Client: The target is a DNA-packaging protein from Planococcaceae: MAMTLDELKIRINATADDLVLQTKLDDAIDFVCGYLHRTFNDEKPMPLKVKRIVAKYVQSELTFTDGIKSESIDGLSQTFESKSERDNAIKAELRSTGLRKFAWYRG

The starting nanobody, numbered sequentially along its chain, is: QLQLVESGGGLVQAGGSLRLSCTASGSANNMGWFRQGPGKEREFVAYINLASGSKYYADSVKGRFTISRDNAKNTLYLQMNSLKSEDTAVYYCAAEYTVKGEDKGVWGKGTRVTVSS

Consultant: Every structure and outcome here is a computed prediction, presumably a fair guess, and none is a measurement.

Client: How does the nanobody mutation E96Y fare?

Consultant: It is far inferior to the start by the score. Glu96 forms a salt bridge with the target's Arg100 and rests against its Phe102. Tyrosine removes the charge and adds bulk, and either could hurt, but the variant cannot be placed reliably on the target.

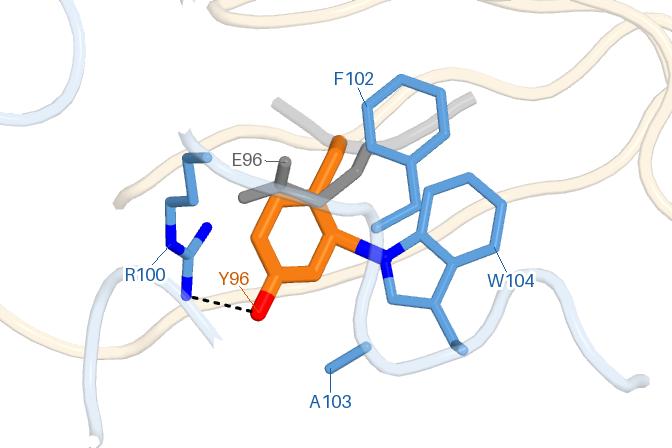
E96Y, with the old side chain in gray, the new one in orange, and target residues Arg100, Phe102, Ala103 and Trp104 in blue. Here and below, any dashes link polar atoms that lie close in one sampled model; the discussion ignores those that don't recur across predictions.

Client: What about N30D?

Consultant: By the score, it is inferior. Asn30 hydrogen-bonds to the backbone of target Arg100 and lies against Phe102. The new contacts are uncertain, but aspartate has a similar shape, so losing the amide's hydrogen-bond donor or adding charge may be responsible.

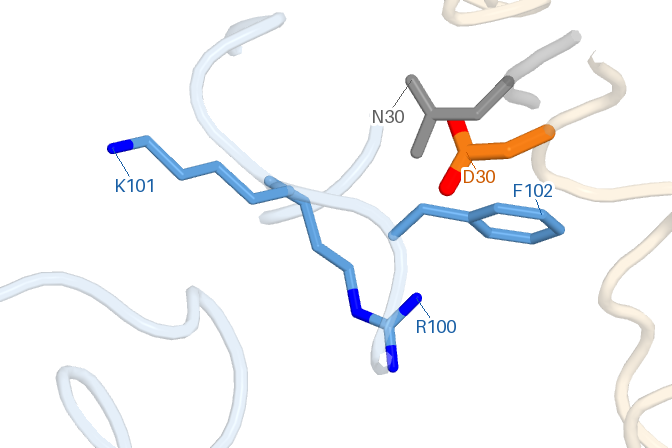
N30D beside target Arg100, Lys101 and Phe102.

Client: And A51Q?

Consultant: It is about level, so alanine stays. Ala51 sits against target Ser96, whereas glutamine only grazes Arg95 and Gly98. The binder's Asn49 gains a hydrogen bond to the target's Arg100 backbone, with no net benefit.

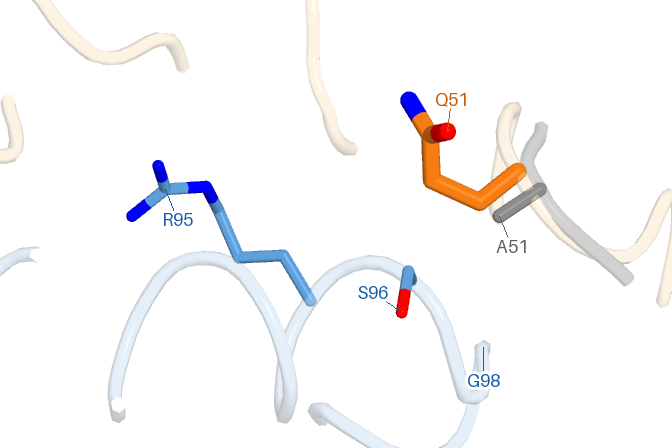
A51Q with target Arg95, Ser96 and Gly98.

Client: What does S52T do?

Consultant: That variant is far inferior. Ser52 nestles against Gly98 in a target loop. Threonine's extra methyl may crowd this spot, though there is no dependable model of the complex to confirm it.

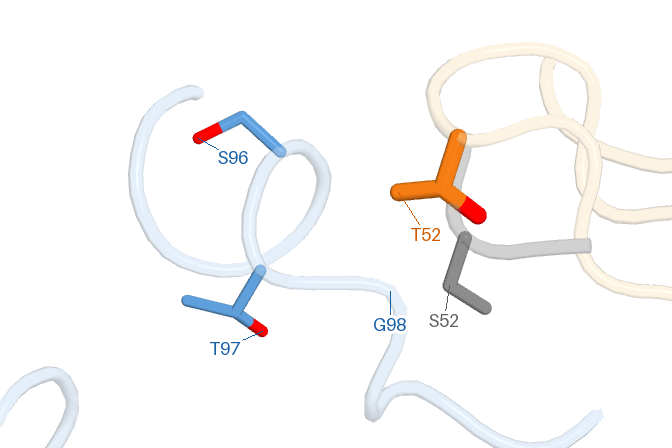
S52T near target Ser96, Thr97 and Gly98.

Client: How about Y56W?

Consultant: It comes out inferior by the score. Tyr56 hydrogen-bonds to target Arg38. Tryptophan is larger and may fit poorly, but its contacts cannot be predicted with confidence.

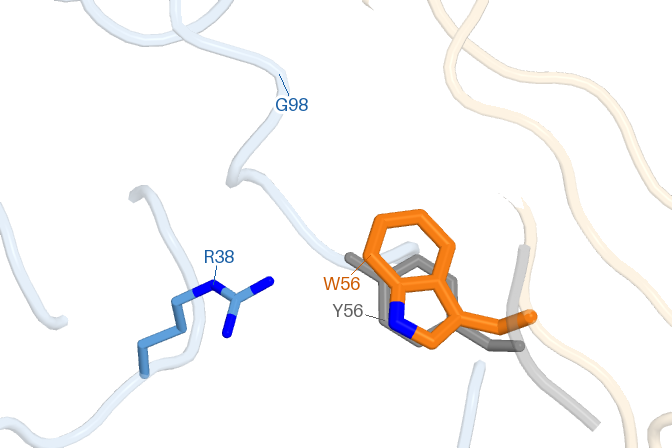
Y56W with target Arg38 and Gly98.

Client: What happens with N29Y?

Consultant: It is superior by the score and becomes the working design. Asn29 touches target Arg95. Tyrosine keeps that contact and reaches Arg100, lying against it and forming a hydrogen bond. An aromatic ring with a polar tip suits arginines, which plausibly explains the gain. The binder's Glu96 also picks up a hydrogen bond to the backbone of target Ala103.

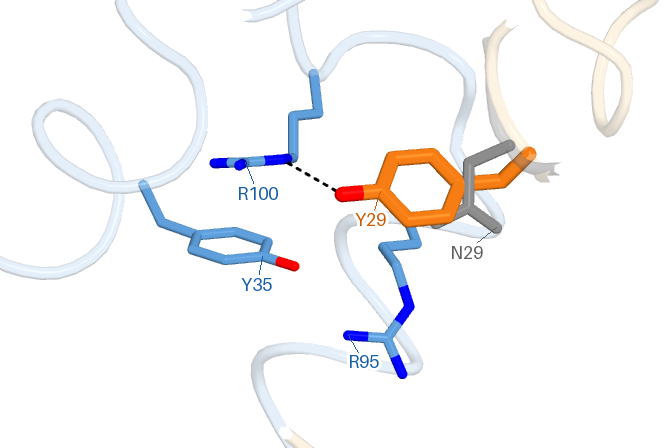
N29Y with target Tyr35, Arg95 and Arg100.

Client: With Tyr29 in place, what about N30M?

Consultant: It is inferior to the working design. Methionine contacts target Arg100, Lys101 and Phe102 but gives up asparagine's hydrogen bond to the Arg100 backbone. Broader packing apparently does not repay that loss.

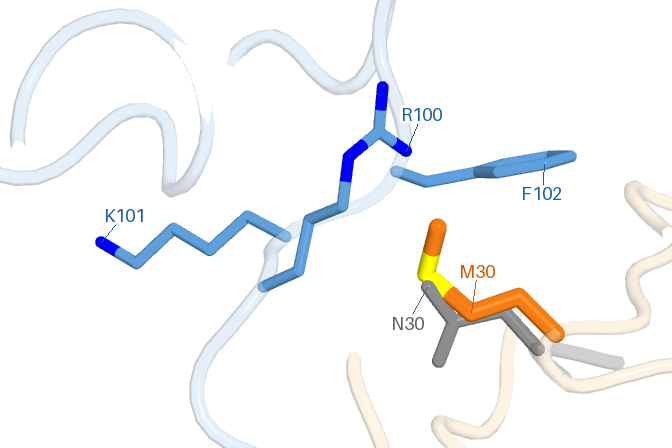
N30M beside target Arg100, Lys101 and Phe102.

Client: And Y47H?

Consultant: The score puts it as inferior. Tyr47 lies against target Phe102 and Tyr105, while histidine keeps Phe102 and trades Tyr105 for Lys101. The smaller, more polar ring probably covers this aromatic patch less well.

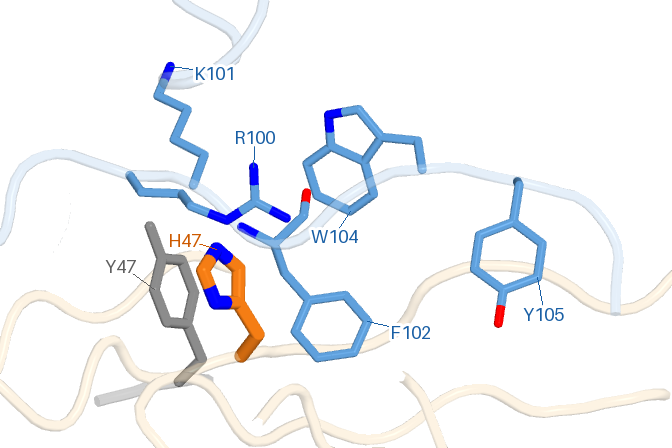
Y47H with target residues including Lys101, Phe102 and Tyr105.

Client: How does Y56F compare?

Consultant: It roughly ties, and tyrosine stays. In the working design Tyr56 only brushes target Arg38, and phenylalanine makes similarly faint contact with Tyr105. The hydroxyl seems dispensable here, suggesting that tryptophan's problem is size or shape.

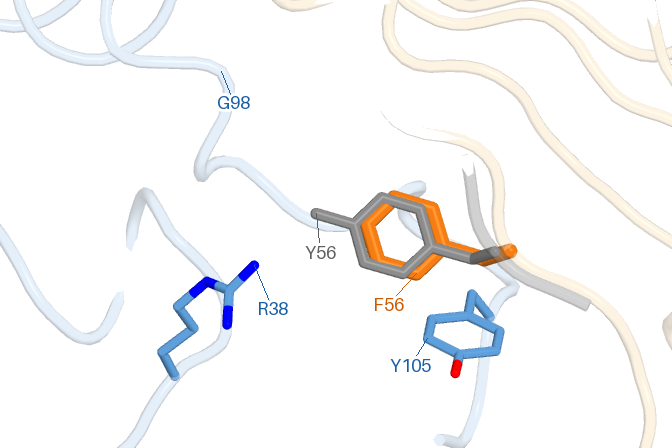
Y56F with target Arg38, Gly98 and Tyr105.

Client: What comes of T98V?

Consultant: This variant is superior, so Val98 joins Tyr29 in the working design. Both threonine and valine rest on target Arg95, so the contacts do not explain the difference. Replacing a hydroxyl with a methyl may better suit the arginine's hydrocarbon stem.

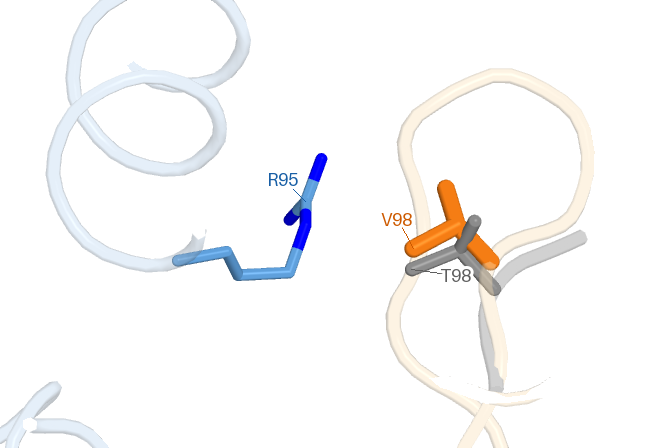
T98V beside target Arg95.

Client: What about N49Q?

Consultant: By the score it is far inferior. Asn49 touches target Gly98, and glutamine keeps that contact while adding hydrogen bonds to the backbones of Gly98 and Arg100. The contacts therefore fail to account for the result. The longer side chain might fit only under strain.

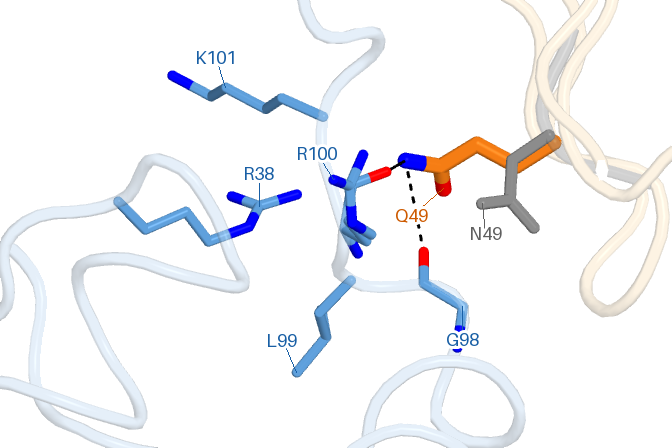
N49Q with target residues including Gly98, Leu99 and Arg100.

Client: And E96W?

Consultant: It is far inferior. Glu96 now pairs with target Arg100, touches Phe102 and Ala103, and bonds to the Ala103 backbone. Tryptophan, like tyrosine, yields no trustworthy arrangement of the complex. A large neutral ring appears unable to replace this acid.

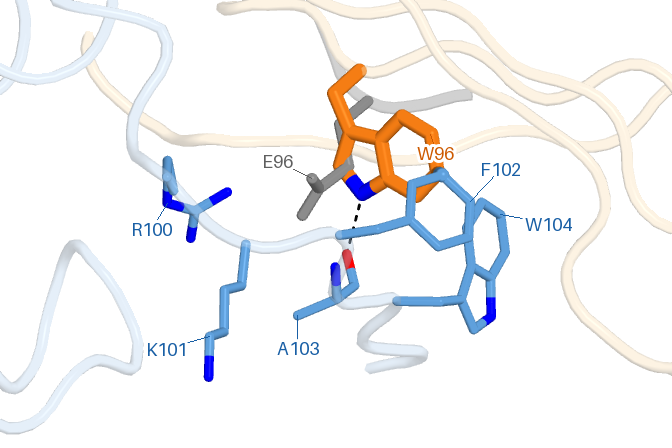
E96W with target residues Arg100 through Trp104.

Client: How does G32V turn out?

Consultant: It ranks as far inferior by the score. Gly32 scarcely meets target Phe102, and valine makes fuller contact. Elsewhere, however, binder Tyr29 stops packing against target Arg100, and binder Asn30 and Glu96 lose their hydrogen bonds to the target backbone. Glycine probably leaves the room this loop needs to settle.

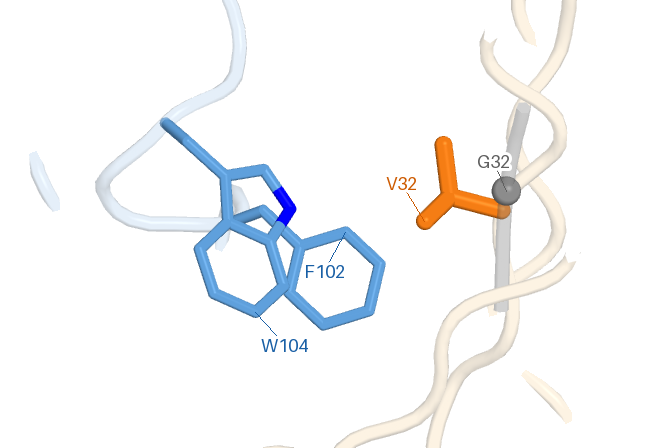
G32V near target Phe102 and Trp104.

Client: What does E96D give?

Consultant: An inferior variant. Aspartate retains the salt bridge to target Arg100, the Phe102 contact and the Ala103 backbone bond, but no longer packs against Ala103. The drop is smaller than with either aromatic residue, suggesting that charge matters and glutamate's extra reach helps too.

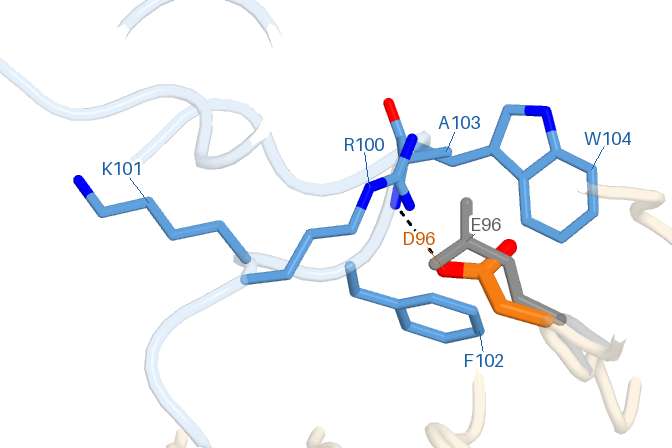
E96D with target residues Arg100 through Trp104.

Client: What about G105K?

Consultant: It is superior by the score, and the working design takes on Lys105. Gly105 hardly reaches target Trp104, whereas lysine lies against it. Lysine's long chain can cover an indole ring and its charge can interact with the ring face, so either may contribute.

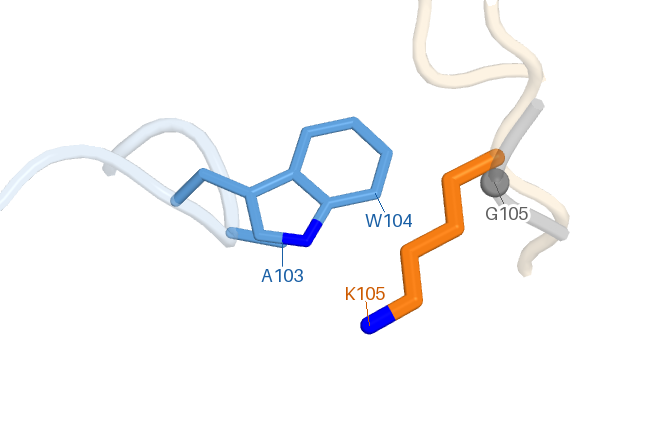
G105K beside target Ala103 and Trp104.

Client: And N30L?

Consultant: It is far inferior, so asparagine stays. Leucine still touches target Phe102 but loses the bond to the Arg100 backbone. Binder Asn49 gains a bond to that backbone, and binder Ser52 gains packing and a backbone bond with target Gly98, without rescuing the variant. Together with aspartate and methionine, this points to a need for the amide at position 30.

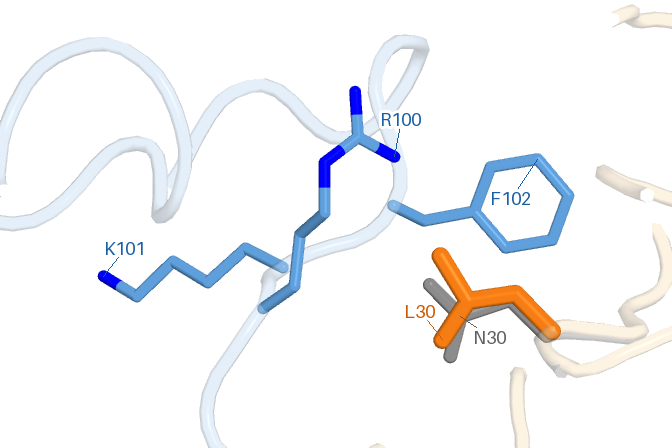
N30L beside target Arg100, Lys101 and Phe102.

Client: Which design is best overall?

Consultant: The one carrying N29Y, T98V and G105K. It is far superior to the start by the score, and its interface is predicted with moderate confidence.

Its sequence is: QLQLVESGGGLVQAGGSLRLSCTASGSAYNMGWFRQGPGKEREFVAYINLASGSKYYADSVKGRFTISRDNAKNTLYLQMNSLKSEDTAVYYCAAEYVVKGEDKKVWGKGTRVTVSS

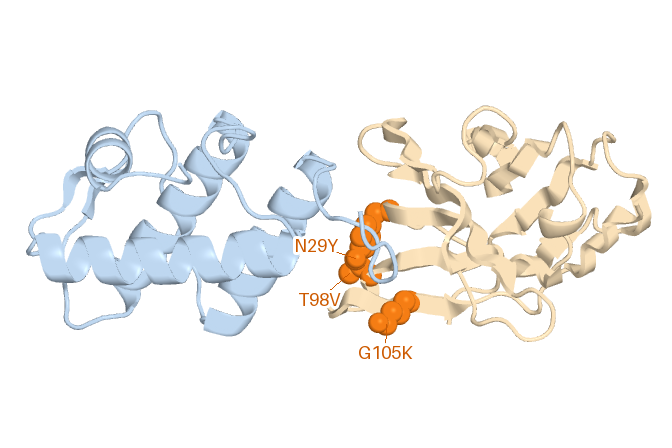
The whole final complex, with the target in pale blue, the binder in pale orange, and the side chains changed by N29Y, T98V and G105K as orange spheres.

Client: So what does this target want from a binder?

Consultant: The predictions favor a binder that covers the aromatic side chains of the target's loop while hydrogen-bonding to its backbone. Target Phe102 and Trp104 rest against binder Phe34 and Ala94, with binder Lys105 and Trp107 adding cover for Trp104. Target Tyr105 meets binder Phe44, Tyr47 and Tyr56. Tyrosine is preferred to histidine at 47, while tyrosine or phenylalanine serves at 56.

On the polar side, they favor the binder's Asn30 amide for the target's Arg100 backbone, and the full-length acid Glu96 for the Arg100 side chain and Ala103 backbone. Around Arg95 in the target's helix, they favor tyrosine at binder position 29 and the small, nonpolar valine at 98. Binder Asp103 pairs with that arginine and bonds to target Tyr35, though no variant tests its importance.

They disfavor added bulk at the binder's Gly32, Asn49 and Ser52, aromatic rings at 96, tryptophan at 56, and acidic or hydrophobic replacements for Asn30. Extra contact is expected to help binding only where there is room for it and the backbone hydrogen bonds survive.